Binder mutations against UPF0435 protein lmo1707

The target is UPF0435 protein lmo1707, from Listeriaceae.

Target sequence: MNLETPSQENLNFMLTEITTKLKMVNVGVFENLELDSVDYNALVDIYQLIKRKSTFSPREMQLFAEELRRVRK

Starting sequence of the 84-residue minibinder: NRAKEIKKKLKSLSGKERRKALANVEFDDNEPPIVPKELVEEYDPSKVTSVEDAENLYAYYASKGDDKKANIMVEVFFKALDAQ

Predicted starting complex, target first:
């Protein structure tokens, strides 16, 4: 998967992986995000951070959730 | 409170520096959440209006394996964040 190339499909993939890892499945605030409404490179950074961790404490999840929210323009 | 200090430091950073700092953050998974008993005994998401309560209830339900209630607390958490 070439995530460095911005695309709607890559964006949706990363959001799905991030929200699944953070146990935020079915959270409507991240559904149907448009490619031009997000900081794509920031989302890639968050994805790489999430991928490195196997577990998250509640405080870590809050920090990542706040960072994920800031990705939206 | 260590978590509060970490959040304060992250708030002063921007963009890539904040994400870089997030890579080095570690919290103790064994810290118990402080949850209001009233909110646990009577499950009512509409009564959860503070970010701290939503965060603690998320941790509480996640630790019990109740993913449905944990997900609801995540939505409440973002709603409270937007209200700040």
């Amino acid at each position: 998967m070439n995530l460095e190339t911005p695309s709607q499909e890559n964006l949706n993939f990363m959001l799905t992986e991030i929200t699944t890892k953070l146990k935020m499945v079915n959270v409507g605030v991240f559904e149907n995000l448009e490619l031009d409404s997000v900081d794509y490179n920031a989302l890639v950074d968050i994805y790489q951070l999430i991928k490195r961790k196997s577990t998250f404490s509640p405080r870590e999840m809050q920090l990542f959730a706040e960072e994920l929210r800031r990705v939206r323009k | 409170n260590r978590a509060k200090e970490i959040k304060k430091k992250l708030k002063s950073l921007s963009g890539k520096e904040r994400r870089k700092a997030l890579a080095n953050v570690e919290f103790d998974d064994n810290e118990p959440p402080i949850v209001p008993k009233e909110l646990v005994e009577e499950y009512d998401p509409s009564k959860v209006t503070s970010v701290e309560d939503a965060e603690n209830l998320y941790a509480y339900y996640a630790s019990k394996g109740d993913d449905k209630k944990a997900n609801i607390m995540v939505e409440v958490f973002f709603k409270a964040l937007d209200a700040q």

The target's site is mostly helical. It offers acidic residues (D45, E60, E66, E67), basic ones (R59, R69, R70), and nonpolar surface around L63 and around M24, V27 and F30.

All structures and outcomes here are computed predictions, unverified by experiment. Each candidate mutates the baseline, the best binder so far. Residues belong to the binder unless marked as the target's.

1. Problem: Do E to Q at position 31 and E to K at position 55 raise, lower or preserve predicted binding? Solution: They lower it. In the baseline, loop residue E31 forms a salt bridge with target R59, and E55 in helix 4 rests against target Q62. The candidate has no reliable pose. Added net positive charge near R59 may hurt, but neither mutation is tested alone.

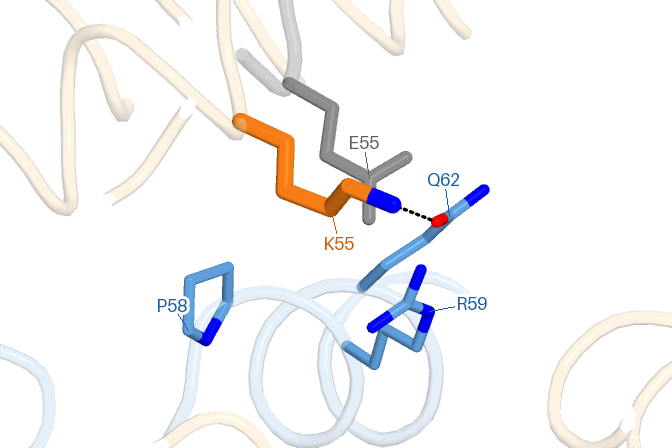
E to K at position 55 near target P58, R59 and Q62, with the old side chain gray, the new one orange and target residues blue. The close-ups each come from a single predicted structure, whose polar contacts are dashed; the text counts only contacts that most of the models share.

2. Problem: Is my colleague right that E to V at position 55 weakens binding? Solution: No, predicted binding is comparable, and the baseline stays. The contact moves from target Q62 to target E66, while helix 5 loses contacts with target G28 and R69. Glutamate seems dispensable here.

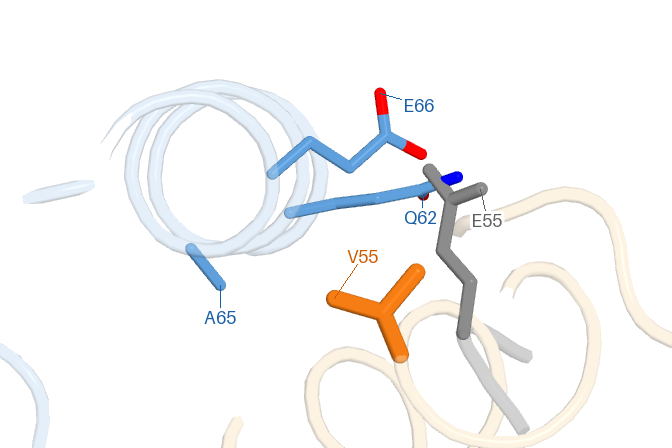
E to V at position 55, overlaid near target Q62, A65 and E66.

3. Problem: I can only afford variants that improve binding. Does L to K at position 22 qualify? Solution: It doesn't; predicted binding is flat. L22 in helix 2 lies against target L63 and E67, whereas lysine finds no steady partner. The binder sits differently, which may offset the lost packing.

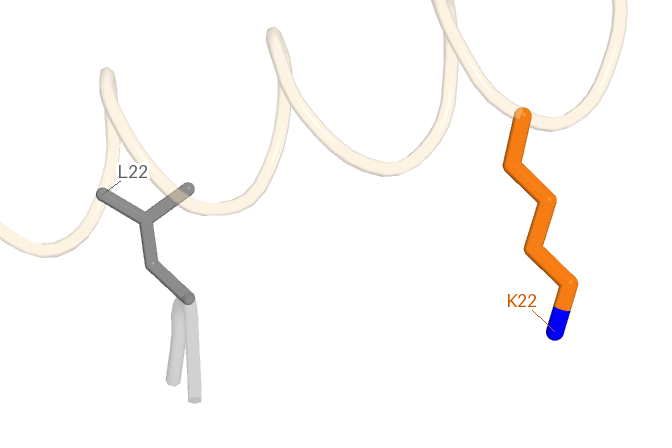
L to K at position 22, overlaid, with no target residue close enough to draw.

4. Problem: How do E to H at position 55 and E to V at position 75 affect predicted binding? Solution: They lower it. E55 meets target Q62, and E75 in helix 5 hydrogen-bonds to the backbone of target G28. Valine's side chain cannot make that bond, but with two mutations and no dependable pose, the cause stays open.

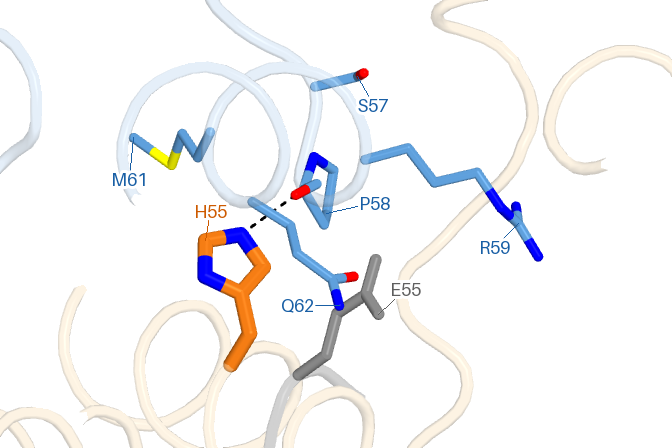
E to H at position 55 near target P58, R59 and Q62.

5. Problem: My colleague expects poorer binding from R to T at position 18 with E to Y at position 55. Do you agree? Solution: Yes, predicted binding is far weaker, and the pose is uncertain. Threonine cannot keep the salt bridge from R18 in helix 2 to target E67, and tyrosine may crowd target Q62. Either could contribute.

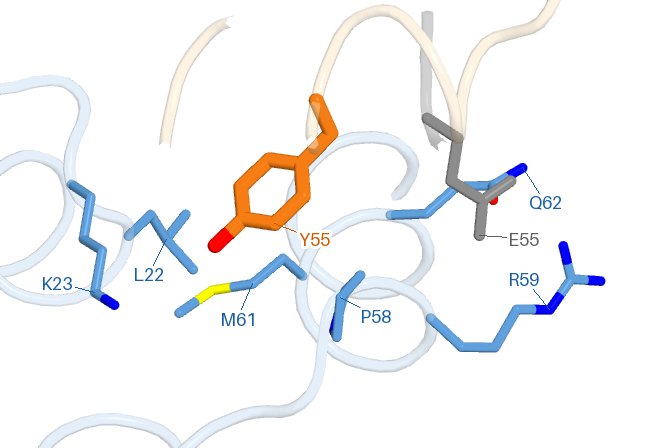
E to Y at position 55 near target R59, M61 and Q62.

6. Problem: Does R to D at position 18 merit a budget reserved for stronger binders? Solution: It doesn't; predicted binding goes down, with no clear pose. R18 pairs with target E67 despite lying near the like charge of target R70. Aspartate might suit R70, but is shorter and probably repels E67.

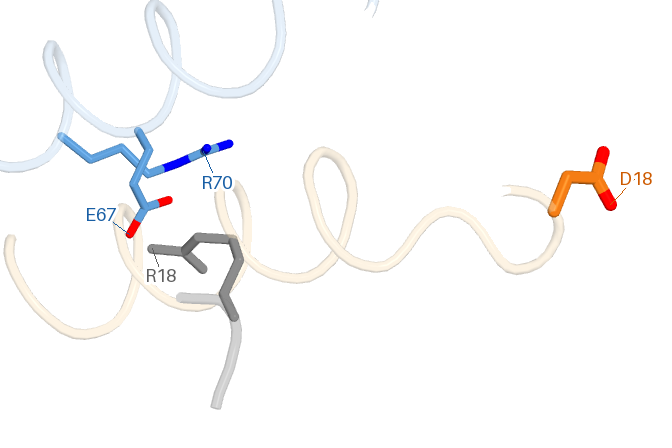
R to D at position 18, laid onto the earlier pose near target E67 and R70.

7. Problem: Which way does predicted binding move with F to A at position 27 and E to D at position 31? Solution: Down, and the binder cannot be placed reliably. Loop residue F27 covers target R59, E60 and L63. Alanine gives up that broad surface, while the shorter acid at 31 may struggle to reach target R59. Their effects cannot be separated.

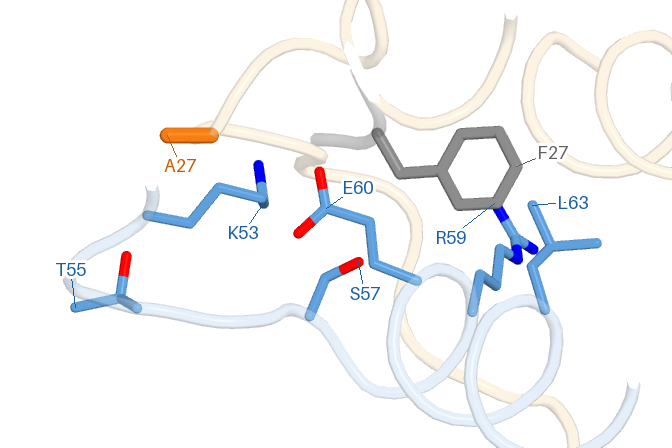
F to A at position 27, laid onto the earlier pose near target R59, E60 and L63.

8. Problem: Do K to R at position 7 and V to R at position 25 weaken binding, as my colleague thinks? Solution: No, predicted binding is stronger, and this becomes the baseline. In helix 1, position 7 trades packing against target L63 for a salt bridge with target E66. In a loop, V25 only grazes the target, whereas R25 pairs with target E60. The pose shifts too, and either new bridge could help.

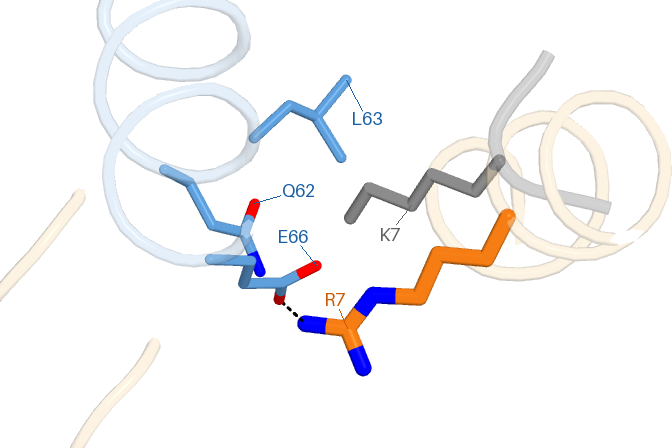
K to R at position 7 near target Q62, L63 and E66.

9. Problem: I can fund only improvements. Does L to Q at position 22 with R to V at position 25 qualify? Solution: It doesn't; predicted binding falls sharply, leaving no trustworthy pose. Polar glutamine may suit target L63 and F64 less than leucine does, and valine cannot form a salt bridge with target E60. Neither can be blamed alone.

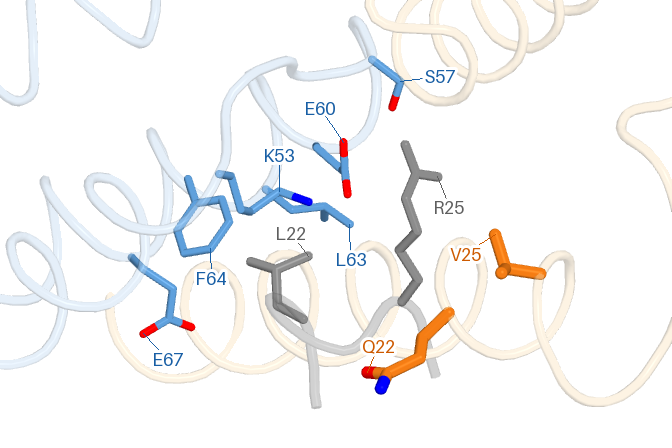
L to Q at position 22 and R to V at position 25, laid onto the earlier pose near target E60, L63 and F64.

10. Problem: Do R to V at position 19 and K to M at position 20 raise, lower or preserve predicted binding? Solution: They lower it greatly, and the pose is unresolved. In helix 2, R19 bridges target D45 and E67 and touches target A42 and I46, while K20 merely brushes target L49. Losing R19 is the likelier cause, though it is not isolated.

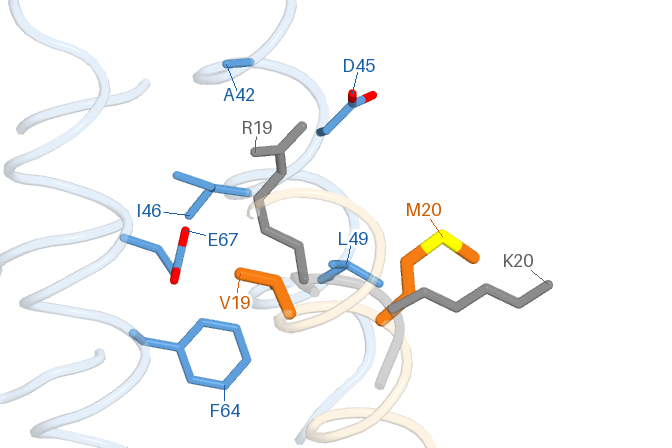
R to V at position 19 and K to M at position 20 near target D45, L49 and E67.

11. Problem: Is my colleague right that R to A at position 18 with R to L at position 25 binds more poorly? Solution: Yes, predicted binding is much weaker, with no settled pose. The arginines pair with target E67 and E60, respectively. Nonpolar replacements presumably leave this acidic surface short of partners.

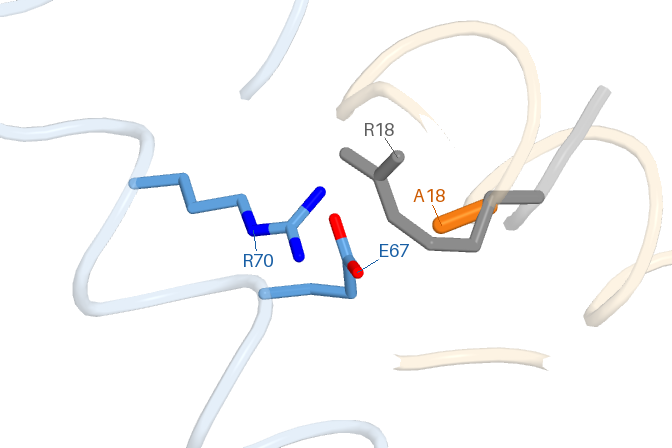
R to A at position 18 near target E67 and R70.

12. Problem: If I pay only for gains, does R to V at position 25 with Y to K at position 58 qualify? Solution: It doesn't; predicted binding is about level, so the baseline stays. The bridge to target E60 goes and the pose shifts. In helix 4, Y58 leans on target S57 and P58, whereas K58 hydrogen-bonds to the backbone of target L22. Gains and losses may cancel.

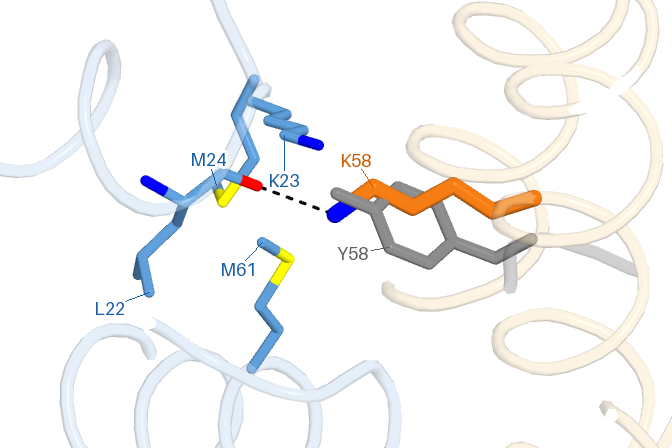
Y to K at position 58, overlaid near target L22, K23, M24 and M61.

13. Problem: What do R to V at position 25 and V to L at position 74 do to predicted binding? Solution: They raise it greatly, and both enter the baseline. Position 25 again loses its bridge to target E60. As the pose shifts, position 74 in helix 5 moves from target P58 and M61 to target M24, V27 and A65. The larger leucine plausibly fills this nonpolar patch well, though it is not tested alone.

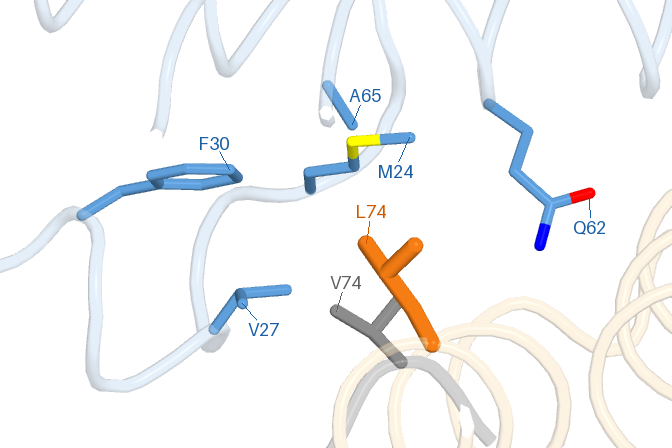
V to L at position 74, overlaid near target M24, V27 and A65.

14. Problem: My colleague thinks R to E at position 7 weakens binding. Is that so? Solution: Yes, predicted binding drops steeply, and no convincing pose emerges. R7 forms a salt bridge with target E66, so reversing the charge probably turns attraction into repulsion.

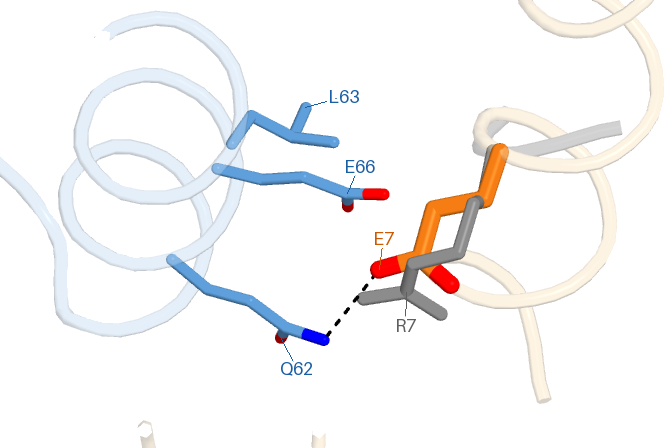
R to E at position 7 near target Q62, L63 and E66.

15. Problem: My budget covers only better binders. Does E to T at position 55 with D to W at position 82 qualify? Solution: It doesn't; predicted binding is far lower. T55 still touches target Q62 but lacks the bridge E55 now makes to target R59. In helix 5, W82 trades a bridge to target R69 for broad contact that includes target V29, F30 and L68. The added packing apparently fails to repay the losses.

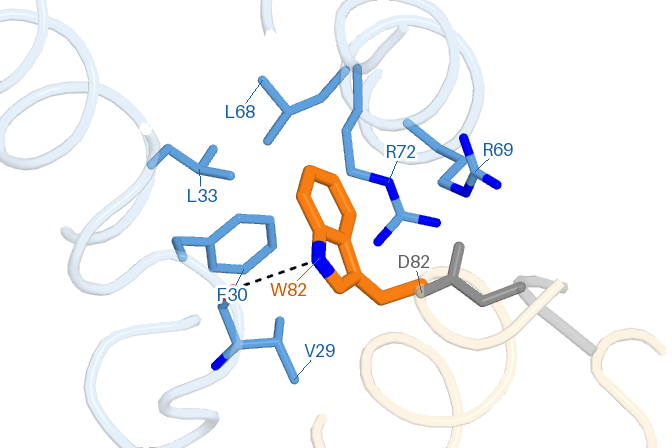
D to W at position 82, overlaid near target V29, F30, L68 and R69.

16. Problem: Does P to I at position 33 raise, lower or preserve predicted binding? Solution: It raises it, and joins the baseline. Either residue in this loop only skims target R59, and F27 loses its packing against target E60. The contacts do not explain the gain.

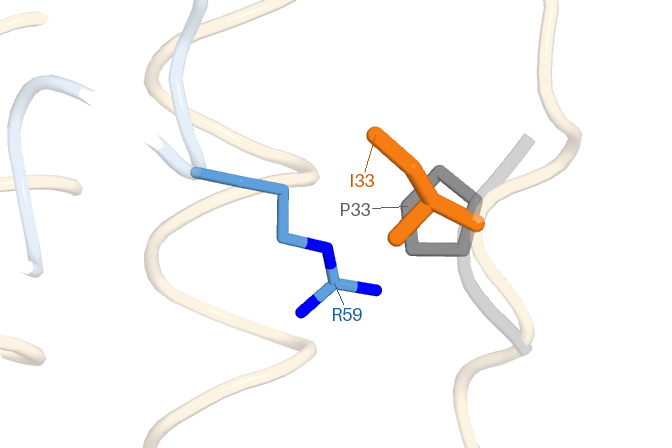
P to I at position 33 near target R59.

17. Problem: Does Y to V at position 58 impair binding, as my colleague suspects? Solution: Yes, predicted binding is far weaker. Y58 now spans target M24 and Q62, while valine reaches only Q62. Contacts from R7 to target E66 and from E55 to target R59 also suffer. A long side chain may help seat the binder.

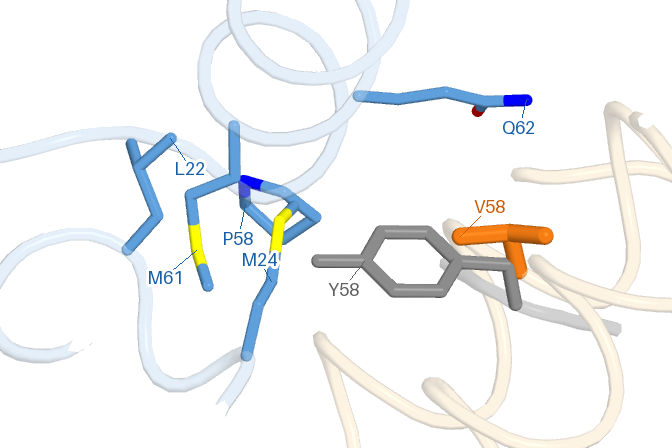
Y to V at position 58 near target M24, M61 and Q62.

The best design overall is candidate 16, predicted to bind far better than the start. It carries K to R at position 7, P to I at position 33 and V to L at position 74.

Final sequence: NRAKEIRKKLKSLSGKERRKALANVEFDDNEPIIVPKELVEEYDPSKVTSVEDAENLYAYYASKGDDKKANIMLEVFFKALDAQ

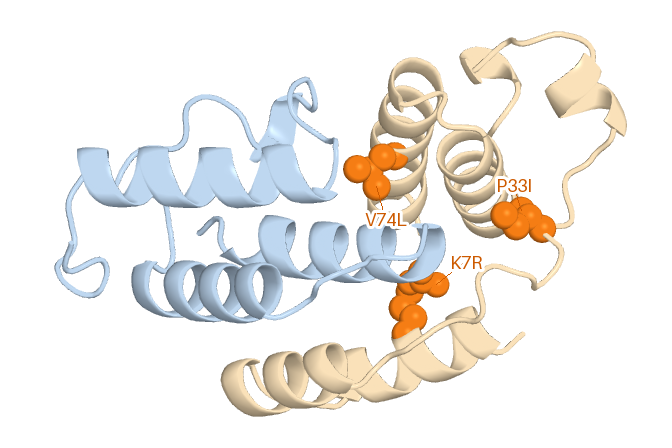
The final complex, with the target pale blue, the binder pale orange and side chains that differ from the start as orange spheres.

The predictions favor arginines at positions 7, 18 and probably 19, facing target E66, E67 and D45. They favor leucine at 74 and a long side chain such as tyrosine at 58, both against target M24, and isoleucine at 33 for reasons that remain unclear. The best design also keeps nonpolar L22 and F27 on target L63, and acidic E55 and D82 opposite target R59 and R69. Support for these four comes from paired mutations, and positions 22 and 55 each tolerate a single change in the starting design. F78 covers target V29 and F30 but is never varied, and position 25 needs no charge. The predictions argue against acids at 7 or 18, valine at 58, and giving up salt bridges merely to add bulk.